# Mutations in an antibody Fv directed at an MmcQ/YjbR family protein

The target is an MmcQ/YjbR family DNA-binding protein from Bacillales.

Target sequence (residues cited without a prefix): MEDILKEYCKSLLGATYDFQVDWNADRFHVGGKIFAMLSSNQNSQKYITLKCDPVESEELQEVYKGSIIPGYHMNKTHWITVYYESDLSVEFIQKLIGCSYELIFGKLTKRMQNNIRKMGEL

Starting Fv (heavy chain H: and light chain L:, each numbered sequentially): VH: EVQLVESGGGLVQPGRSLRLSCTTSGFTFNDYFISWFRQAPGKGLEWVGFIRNKANGGTAEYAAFVKGRFTISRDDSRSIAYLQMTSLKPEDTAVYYCSRLQPGYNYFDYWGQGTLVTVSS VL: DILMTQTPLSLSVTPGQPASISCKSSQSVDPRRPLNLLYWYLQKPGQSPQLLIYEISNRYSGVPERFSGSGSGTDFTLKIRRVEAEDVGVYYCMQLRKLRATFGQGTKVEIK

The two are predicted to dock like this:
């Protein structure tokens, strides 16, 4: 599953990747801002941390108790952590990644948004 | 082969209790939520409630009309879900179905054949 | 609770002709929200419900291409491009916000 999620993040328009050594984290950016971060917790449980609307965040944590929790290393109101080695489907996690991407993309300047959109016109 | 089979239906007097079983096979029961639905004779489908798997808290939720009269439970070792109904009313007369939902797929793909509950004096 | 209203409640269709079923929700259903989803089910005579369409427009595995779903906001449509004899039954729309399902009243489809 990890490789599938990383490839999905890379496939999003204007996405860039780096690796943060101190956190042992794969990070994905659009317009210089993080929209996804993959790492492992102290128990070697693999997770992805994503931006989320606060209302959606509360509902997801209520429905998927134990699989979706407040985001590690980020604002707990606007970020969720998803344990993807769980009963959650790949398609559902990819939808959450897409939602995170759109939230971050929407905070970019109009100039940056337009530049990124032009990348997709080929 | 994925199967869900409802049992325990029958004729019961108003005010009495009845327990339905949803016996499952052909899938990893512990990965799934189990939902109960009902359909009164000649009427549409109505959601009754669901129970989460243990990984997602193991708790149940209910439709508003239940008003504390029904309890959903599960036995993971036997791959069986239950609907305990109390204070039964004539309007609870219906075919009761169970269905599965894998968290994150978010659809009810397999349903049992149903068991008829008739509440009448 | 989110109310789902279907129209028409009954359809009589000549084989090979199109059919269209409307579903209106009392609250907006946004497919981009993870827990705010819309579905179509078919219940053939004497059978359990079967999933046709999930997430507004996706055909479930094994569902023929003649079935299509569309819509946004509060208005959703199931279309059958060319109705066949095996399509008879009652069609239900269903919403699933926070996994708390509500169904439309059902639309009975019959062959003339």
């Amino acid at each position: 599953m990890e490789d599938i999620l990383k490839e999905y993040c890379k496939s999003l328009l204007g996405a860039t990747y780096d690796f943060q050594v101190d956190w042992n984290a794969d990070r994905f950016h659009v317009g210089g801002k993080i929209f996804a971060m993959l790492s492992s917790n102290q128990n070697s449980q693999k997770y992805i941390t994503l931006k989320c609307d606060p209302v959606e965040s509360e509902e997801l944590q209520e429905v998927y108790k134990g699989s979706i929790i407040p985001g590690y290393h980020m604002n707990k109101t606007h970020w969720i952590t998803v344990y993807y080695e769980s009963d959650l489907s790949v398609e559902f996690i990819q939808k959450l990644i897409g939602c995170s991407y759109e939230l971050i993309f929407g905070k970019l300047t109009k100039r940056m948004q337009n530049n990124i959109r032009k990348m997709g016109e080929l | 082969e994925v199967q869900l089979v409802e049992s325990g239906g029958g004729l019961v007097q108003p005010g009495r209790s009845l327990r339905l079983s949803c016996t499952t096979s052909g899938f990893t029961f512990n990965d799934y939520f189990i939902s109960w639905f009902r359909q009164a004779p000649g009427k549409g489908l109505e959601w009754v409630g669901f129970i989460r798997n243990k990984a997602n808290g193991g708790t149940a939720e209910y439709a508003a009309f239940v008003k504390g009269r029904f309890t959903i439970s599960r036995d993971d070792s036997r791959s069986i879900a239950y609907l305990q109904m109390t204070s039964l009313k004539p309007e609870d007369t219906a075919v009761y179905y169970c269905s599965r939902l894998q968290p994150g797929y978010n659809y009810f793909d397999y349903w049992g054949q149903g068991t008829l509950v008739t509440v009448s004096s | 609770d989110i109310l789902m209203t279907q129209t028409p409640l009954s359809l009589s269709v000549t084989p090979g002709q199109p059919a269209s079923i409307s579903c209106k929700s009392s609250q907006s259903v946004d497919p981009r929200r993870p827990l705010n989803l819309l579905y179509w089910y078919l219940q053939k005579p004497g059978q359990s419900p079967q999933l046709l369409i999930y997430e507004i427009s996706n055909r479930y595995s094994g569902v023929p291409e003649r079935f299509s779903g569309s819509g946004s906001g509060t208005d959703f449509t199931l279309k059958i491009r060319r109705v066949e004899a095996e399509d008879v039954g009652v069609y239900y729309c269903m919403q699933l916000r926070k996994l708390r399902a509500t169904f439309g009243q059902g639309t009975k489809v019959e062959i003339k």

All structures and effects on binding are computed, not measured.

## Trial 1: H:G57E

H:G57E, in CDR-H2, is predicted to be helpful, and the variant becomes the parent for subsequent mutations. H:Gly57 only grazes Lys65 in a target loop, whereas the glutamate lies against it. The charges are complementary, but no salt bridge appears between them, so the benefit may come from having a side chain there to pack. Elsewhere, L:Glu55 gains a salt bridge with Lys95 and L:Lys98 reaches Val63, although H:Asp31 now sits near the similarly charged Asp87.

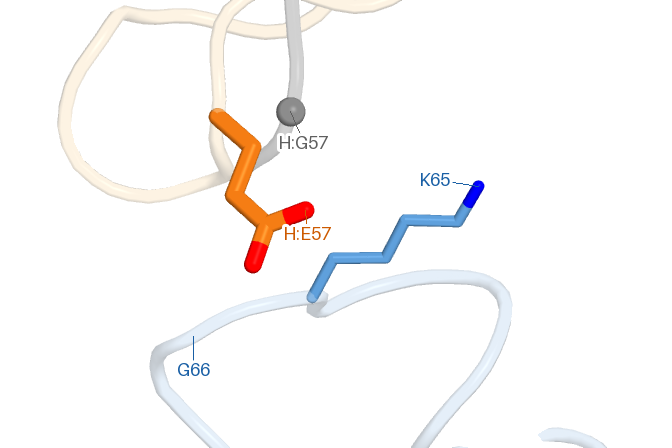
H:G57E beside target Lys65 and Gly66, with the old residue in gray, the new side chain in orange and target residues in blue. Here and below, any dashes link polar atoms that lie close in one sampled model; the discussion ignores those that don't recur across predictions.

## Trial 2: H:A55Y/Y105L

Predicted affinity is essentially unchanged by H:A55Y/Y105L, and the parent is kept. In CDR-H2, H:Ala55 skims Lys65, Gly66, Ser67 and Asp87, while the tyrosine rests on Asp87. In CDR-H3, leucine takes over the contact of H:Tyr105 with Ser89. Neither adds a polar bond to these polar residues, which may be why nothing is gained.

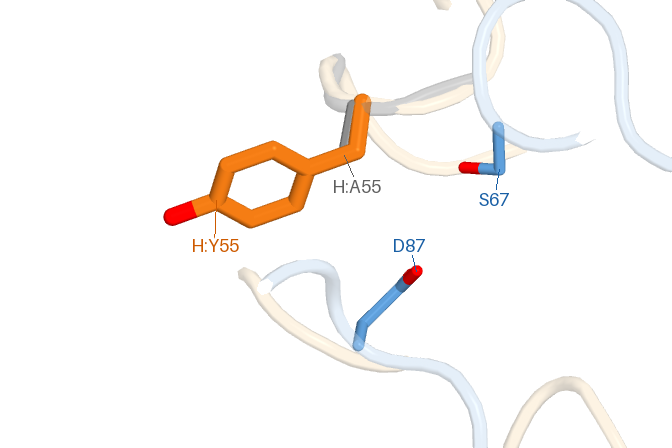
H:A55Y with target Ser67 and Asp87.

## Trial 3: H:A55Y/N106L

The pair H:A55Y/N106L is computed to be highly unfavorable and is discarded. H:Tyr55 again rests on Asp87. In CDR-H3, H:Asn106 hydrogen-bonds to Tyr64, but leucine can only lean against it, and new backbone hydrogen bonds elsewhere do not compensate. Because H:A55Y is tolerated in the previous pairing, loss of the asparagine amide is the likelier cause, though H:N106L is not tested alone.

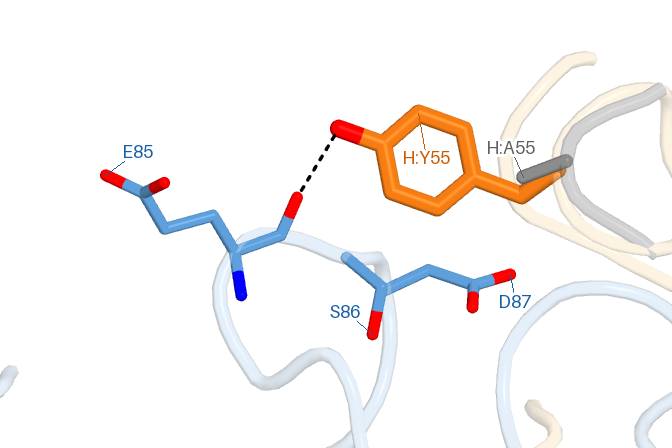
H:A55Y with target Glu85, Ser86 and Asp87.

## Trial 4: L:R97A/L99A

With L:R97A/L99A in CDR-L3, predicted affinity falls sharply, so the parent stands. In the parent, L:Arg97 forms a salt bridge with Glu59 and L:Leu99 covers Val63, both helical target residues. The variant cannot be placed reliably on the target. Alanine presumably lacks both the charge and the nonpolar reach required, but the two losses cannot be separated here.

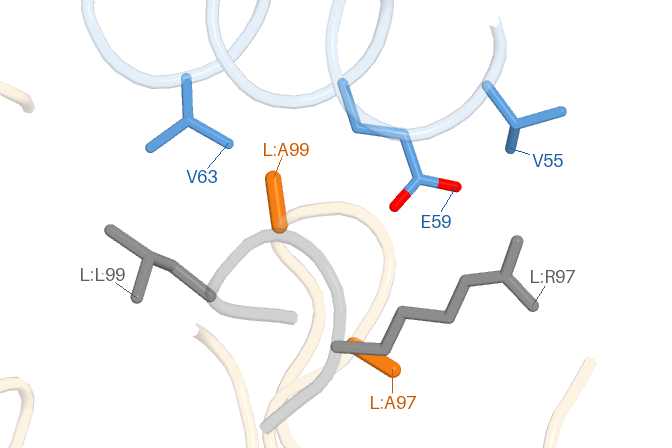
L:R97A/L99A superimposed on the parent's pose, with target Val55, Glu59 and Val63.

## Trial 5: H:T59I

The CDR-H2 mutation H:T59I is predicted to be harmful and is not retained. Isoleucine turns the threonine's marginal contact with Lys65 into fuller packing. L:Lys98 leaves Val63, yet like-charge approaches of H:Asp31 to Asp87 and H:Arg52 to Lys65 also disappear. These contacts do not clearly explain the decline.

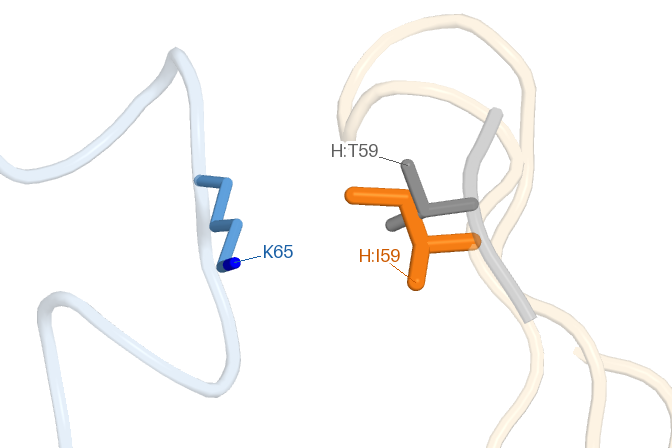
H:T59I with target Lys65.

## Trial 6: H:E57S/P103S

H:E57S/P103S is predicted to be harmless but offers no advantage, leaving the parent in place. Serine at H:57 lies against Lys65 as glutamate does, suggesting that a negative charge is not essential there. In CDR-H3, H:Pro103 contacts Tyr64 and Asp87; its serine replacement gives up Tyr64 and adds a hydrogen bond to Asp87, while H:Phe33 now meets Tyr64. These exchanges may roughly cancel.

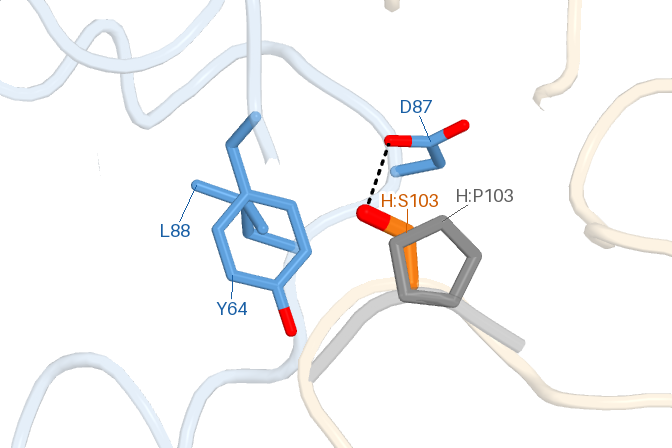
H:P103S with target Tyr64, Asp87 and Leu88.

## Trial 7: L:R32Y/K98S

Introducing L:R32Y/K98S greatly decreases predicted affinity, and both mutations are dropped. In the parent, L:Arg32 of CDR-L1 only brushes Cys99, whereas L:Lys98 of CDR-L3 runs along Glu59 and Val63 and forms a salt bridge with Glu62. No dependable complex emerges for the variant. Removing a long, positive side chain from this acidic helix is a plausible cause, but the new tyrosine may also contribute.

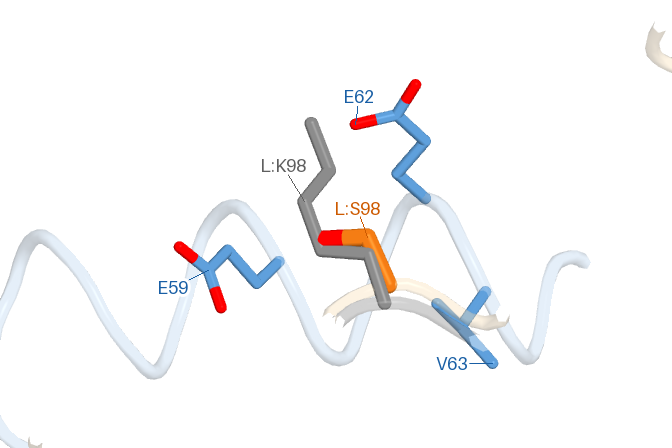
L:K98S with target Glu59, Glu62 and Val63.

## Trial 8: L:L35I

L:L35I, in CDR-L1, is computed to be unfavorable, and leucine stays. L:Leu35 nestles among Glu59, Leu60, Val63 and Tyr64, while isoleucine contacts Phe92 instead. Nearby, L:Arg33 loses its packing and salt bridge with Glu56. As the two side chains are isomers, shape is the probable issue: branching next to the backbone may alter how the loop sits.

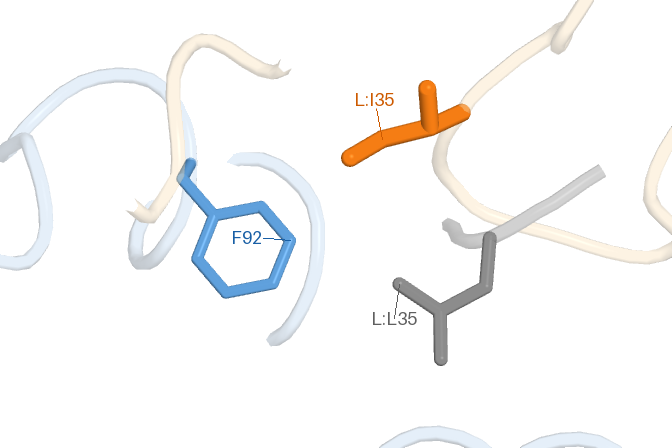
L:L35I with target Phe92, the parent superimposed on the variant's pose.

## Trial 9: L:R97N

Predicted affinity decreases with L:R97N, which is not adopted. The salt bridge from L:Arg97 to Glu59 disappears, and the shorter, neutral asparagine finds no lasting partner on the target. This single mutation supports the inference that losing the arginine accounts for part of the decline in trial 4.

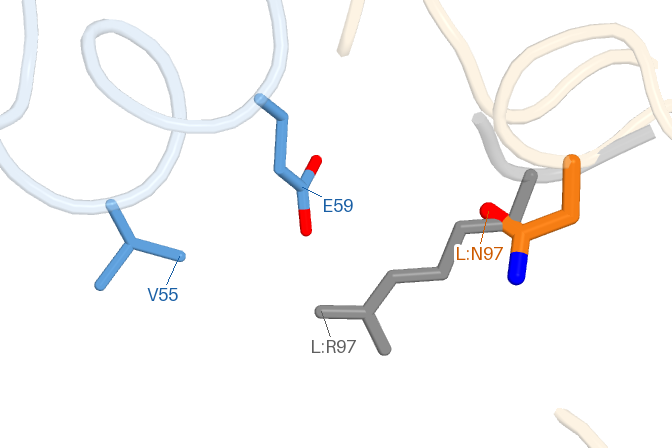
L:R97N with target Val55 and Glu59.

## Trial 10: H:R52Y

In CDR-H2, H:R52Y is predicted to be very harmful, so the arginine is kept. H:Arg52 hydrogen-bonds to the backbone of Glu62 and Val63 and lies against Val63 and Lys65, despite sharing the lysine's charge. The variant's placement is too uncertain to assign contacts. A rigid ring with one hydroxyl probably cannot replace a guanidinium group that donates to neighboring backbone carbonyls.

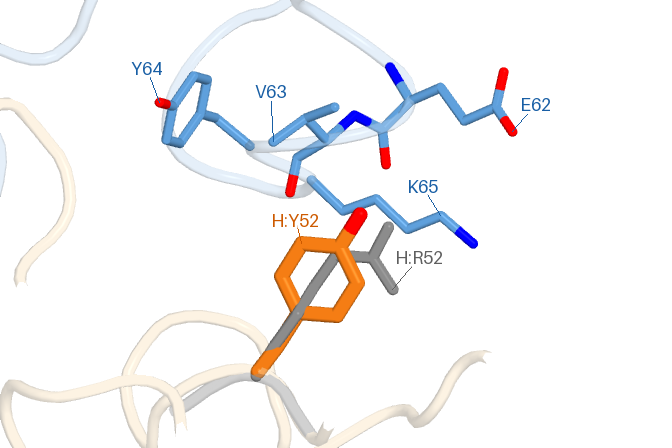
H:R52Y superimposed on the parent's pose, with target Glu62, Val63, Tyr64 and Lys65.

## Trial 11: H:F33L/L:L99Y

Combining H:F33L with L:L99Y makes predicted affinity fall steeply, and the parent is unchanged. H:Phe33 of CDR-H1 sits at the fringe of Val63 and Tyr64, and L:Leu99 contacts Val63 directly. The variant has no trustworthy docked arrangement. Tyrosine may be too bulky or polar beside Val63, or the phenylalanine may support the surrounding loops; the trial does not distinguish these possibilities.

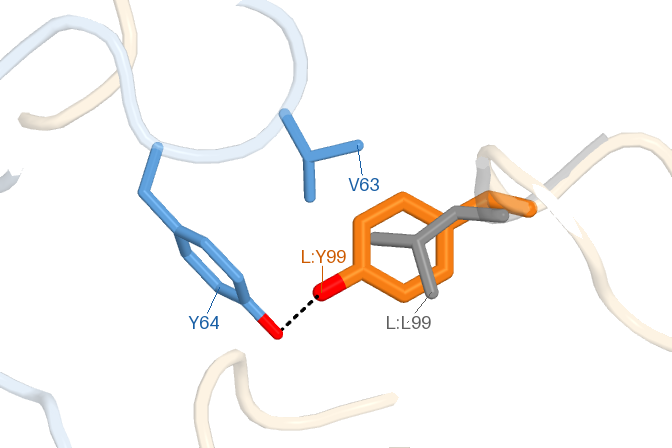
L:L99Y with target Val63 and Tyr64.

## Trial 12: H:N56R

Predicted affinity rises with H:N56R in CDR-H2, which joins H:G57E in the parent. H:Asn56 contacts Tyr64 and hydrogen-bonds to Ser67. Arginine preserves both interactions, packs along Lys65, hydrogen-bonds to its backbone and forms a salt bridge with Asp87. Its length and charge appear to suit a site where backbone and carboxylate acceptors lie close together. H:Glu57, meanwhile, no longer rests on Lys65.

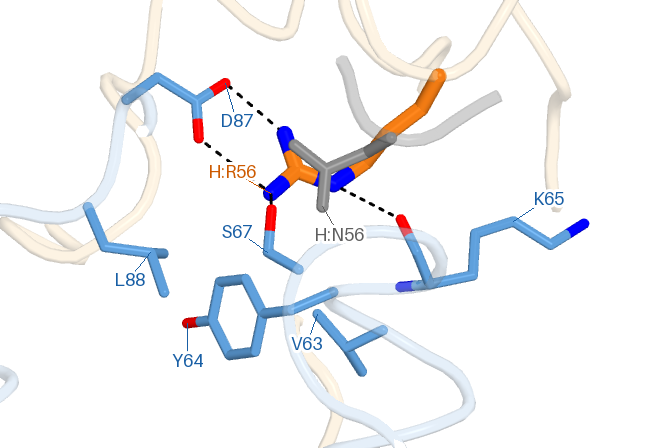
H:N56R with target Tyr64, Lys65, Ser67 and Asp87.

## Trial 13: H:G104L

H:G104L, in CDR-H3, is computed to be strongly unfavorable and is set aside. The backbone of H:Gly104 hydrogen-bonds to Ser89, whereas leucine presses against Leu88 and Ser89. CDR-H2 also loses hydrogen bonds: H:Arg52 to the Val63 backbone, H:Asn53 to Asp87, and H:Arg56 to the Lys65 backbone. The added bulk seems to shift the heavy chain out of position.

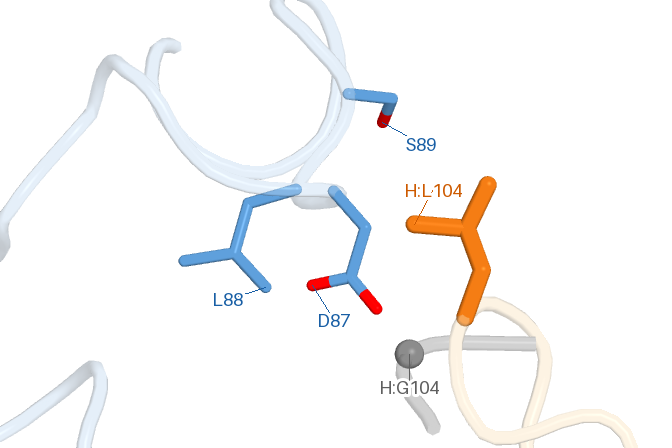
H:G104L with target Asp87, Leu88 and Ser89, the parent superimposed on the variant's pose.

## Trial 14: H:Y105R/L:P34A

Together, H:Y105R and L:P34A are computed to be favorable, and both enter the parent. H:Arg105 exchanges the tyrosine's contact with Ser89 for a salt bridge with Glu91. In CDR-L1, L:Ala34 keeps the proline's contacts with Leu96 and Cys99 and adds a backbone hydrogen bond to Glu56, plausibly through the amide hydrogen that proline lacks.

The backbone of L:Leu35 also bonds to Glu56, and L:Arg32 reaches Leu103. Against this, L:Asp30 approaches the acidic Asp53, L:Arg33 loses its salt bridge with Glu56, and H:Gly104 loses its bond to Ser89. Neither mutation can be credited alone.

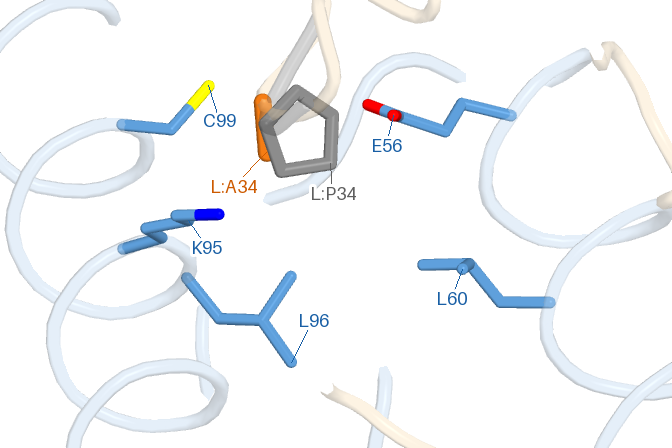
L:P34A with target Glu56, Leu60, Lys95, Leu96 and Cys99.

## Trial 15: L:L35F/L38F

Predicted affinity increases with L:L35F/L38F in CDR-L1, and the pair is retained. In this parent, L:Leu35 packs only against Phe92. Phenylalanine keeps that contact and the backbone bond to Glu56, and extends to Leu60, Lys95 and Leu96, apparently filling a largely hydrophobic patch between helices. Neither residue at L:38 makes persistent contact with the target. The contacts therefore point toward L:Phe35, but an indirect effect of L:Phe38 cannot be excluded.

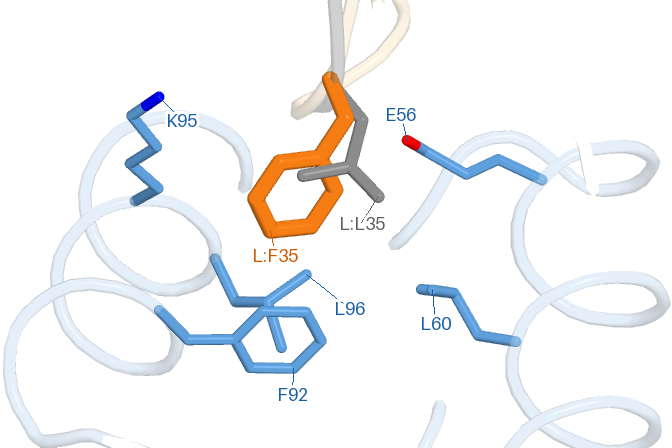
L:L35F with target Glu56, Leu60, Phe92, Lys95 and Leu96.

## The design carrying H:N56R/G57E/Y105R and L:P34A/L35F/L38F

The variant from trial 15 is the best overall, with a confidently modelled interface and a predicted affinity far above that of the starting Fv.

Final sequence: VH: EVQLVESGGGLVQPGRSLRLSCTTSGFTFNDYFISWFRQAPGKGLEWVGFIRNKAREGTAEYAAFVKGRFTISRDDSRSIAYLQMTSLKPEDTAVYYCSRLQPGRNYFDYWGQGTLVTVSS VL: DILMTQTPLSLSVTPGQPASISCKSSQSVDPRRAFNLFYWYLQKPGQSPQLLIYEISNRYSGVPERFSGSGSGTDFTLKIRRVEAEDVGVYYCMQLRKLRATFGQGTKVEIK

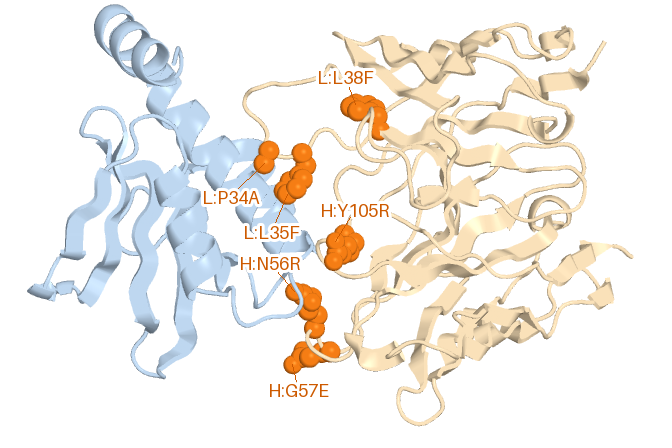
The whole final complex, with the target in pale blue, the binder in pale orange and side chains that differ from the start as orange spheres.

Along the target's acidic helical surface, the predictions favor long, positive side chains: L:Arg97 facing Glu59 and, on evidence from paired mutations, L:Lys98 facing Glu62 and H:Arg105 facing Glu91. Around Tyr64 and Asp87 they favor hydrogen-bond donors, with arginines at H:52 and H:56 reaching the target backbone and probably asparagine at H:106 for Tyr64. H:Asn53 also bonds to Asp87 but is untested, and H:57 fares better with a side chain than as glycine.

On the nonpolar surfaces, paired mutations suggest leucine at L:99 against Val63, alanine at L:34 with its backbone available to Glu56, and an aromatic ring at L:35 among Leu60, Phe92 and Leu96. The predictions argue against bulk at H:104, isoleucine at L:35 or H:59, shortening the basic side chains of CDR-L3, and trading the hydrogen bonds of H:Arg52 or H:Asn106 for more hydrophobic side chains.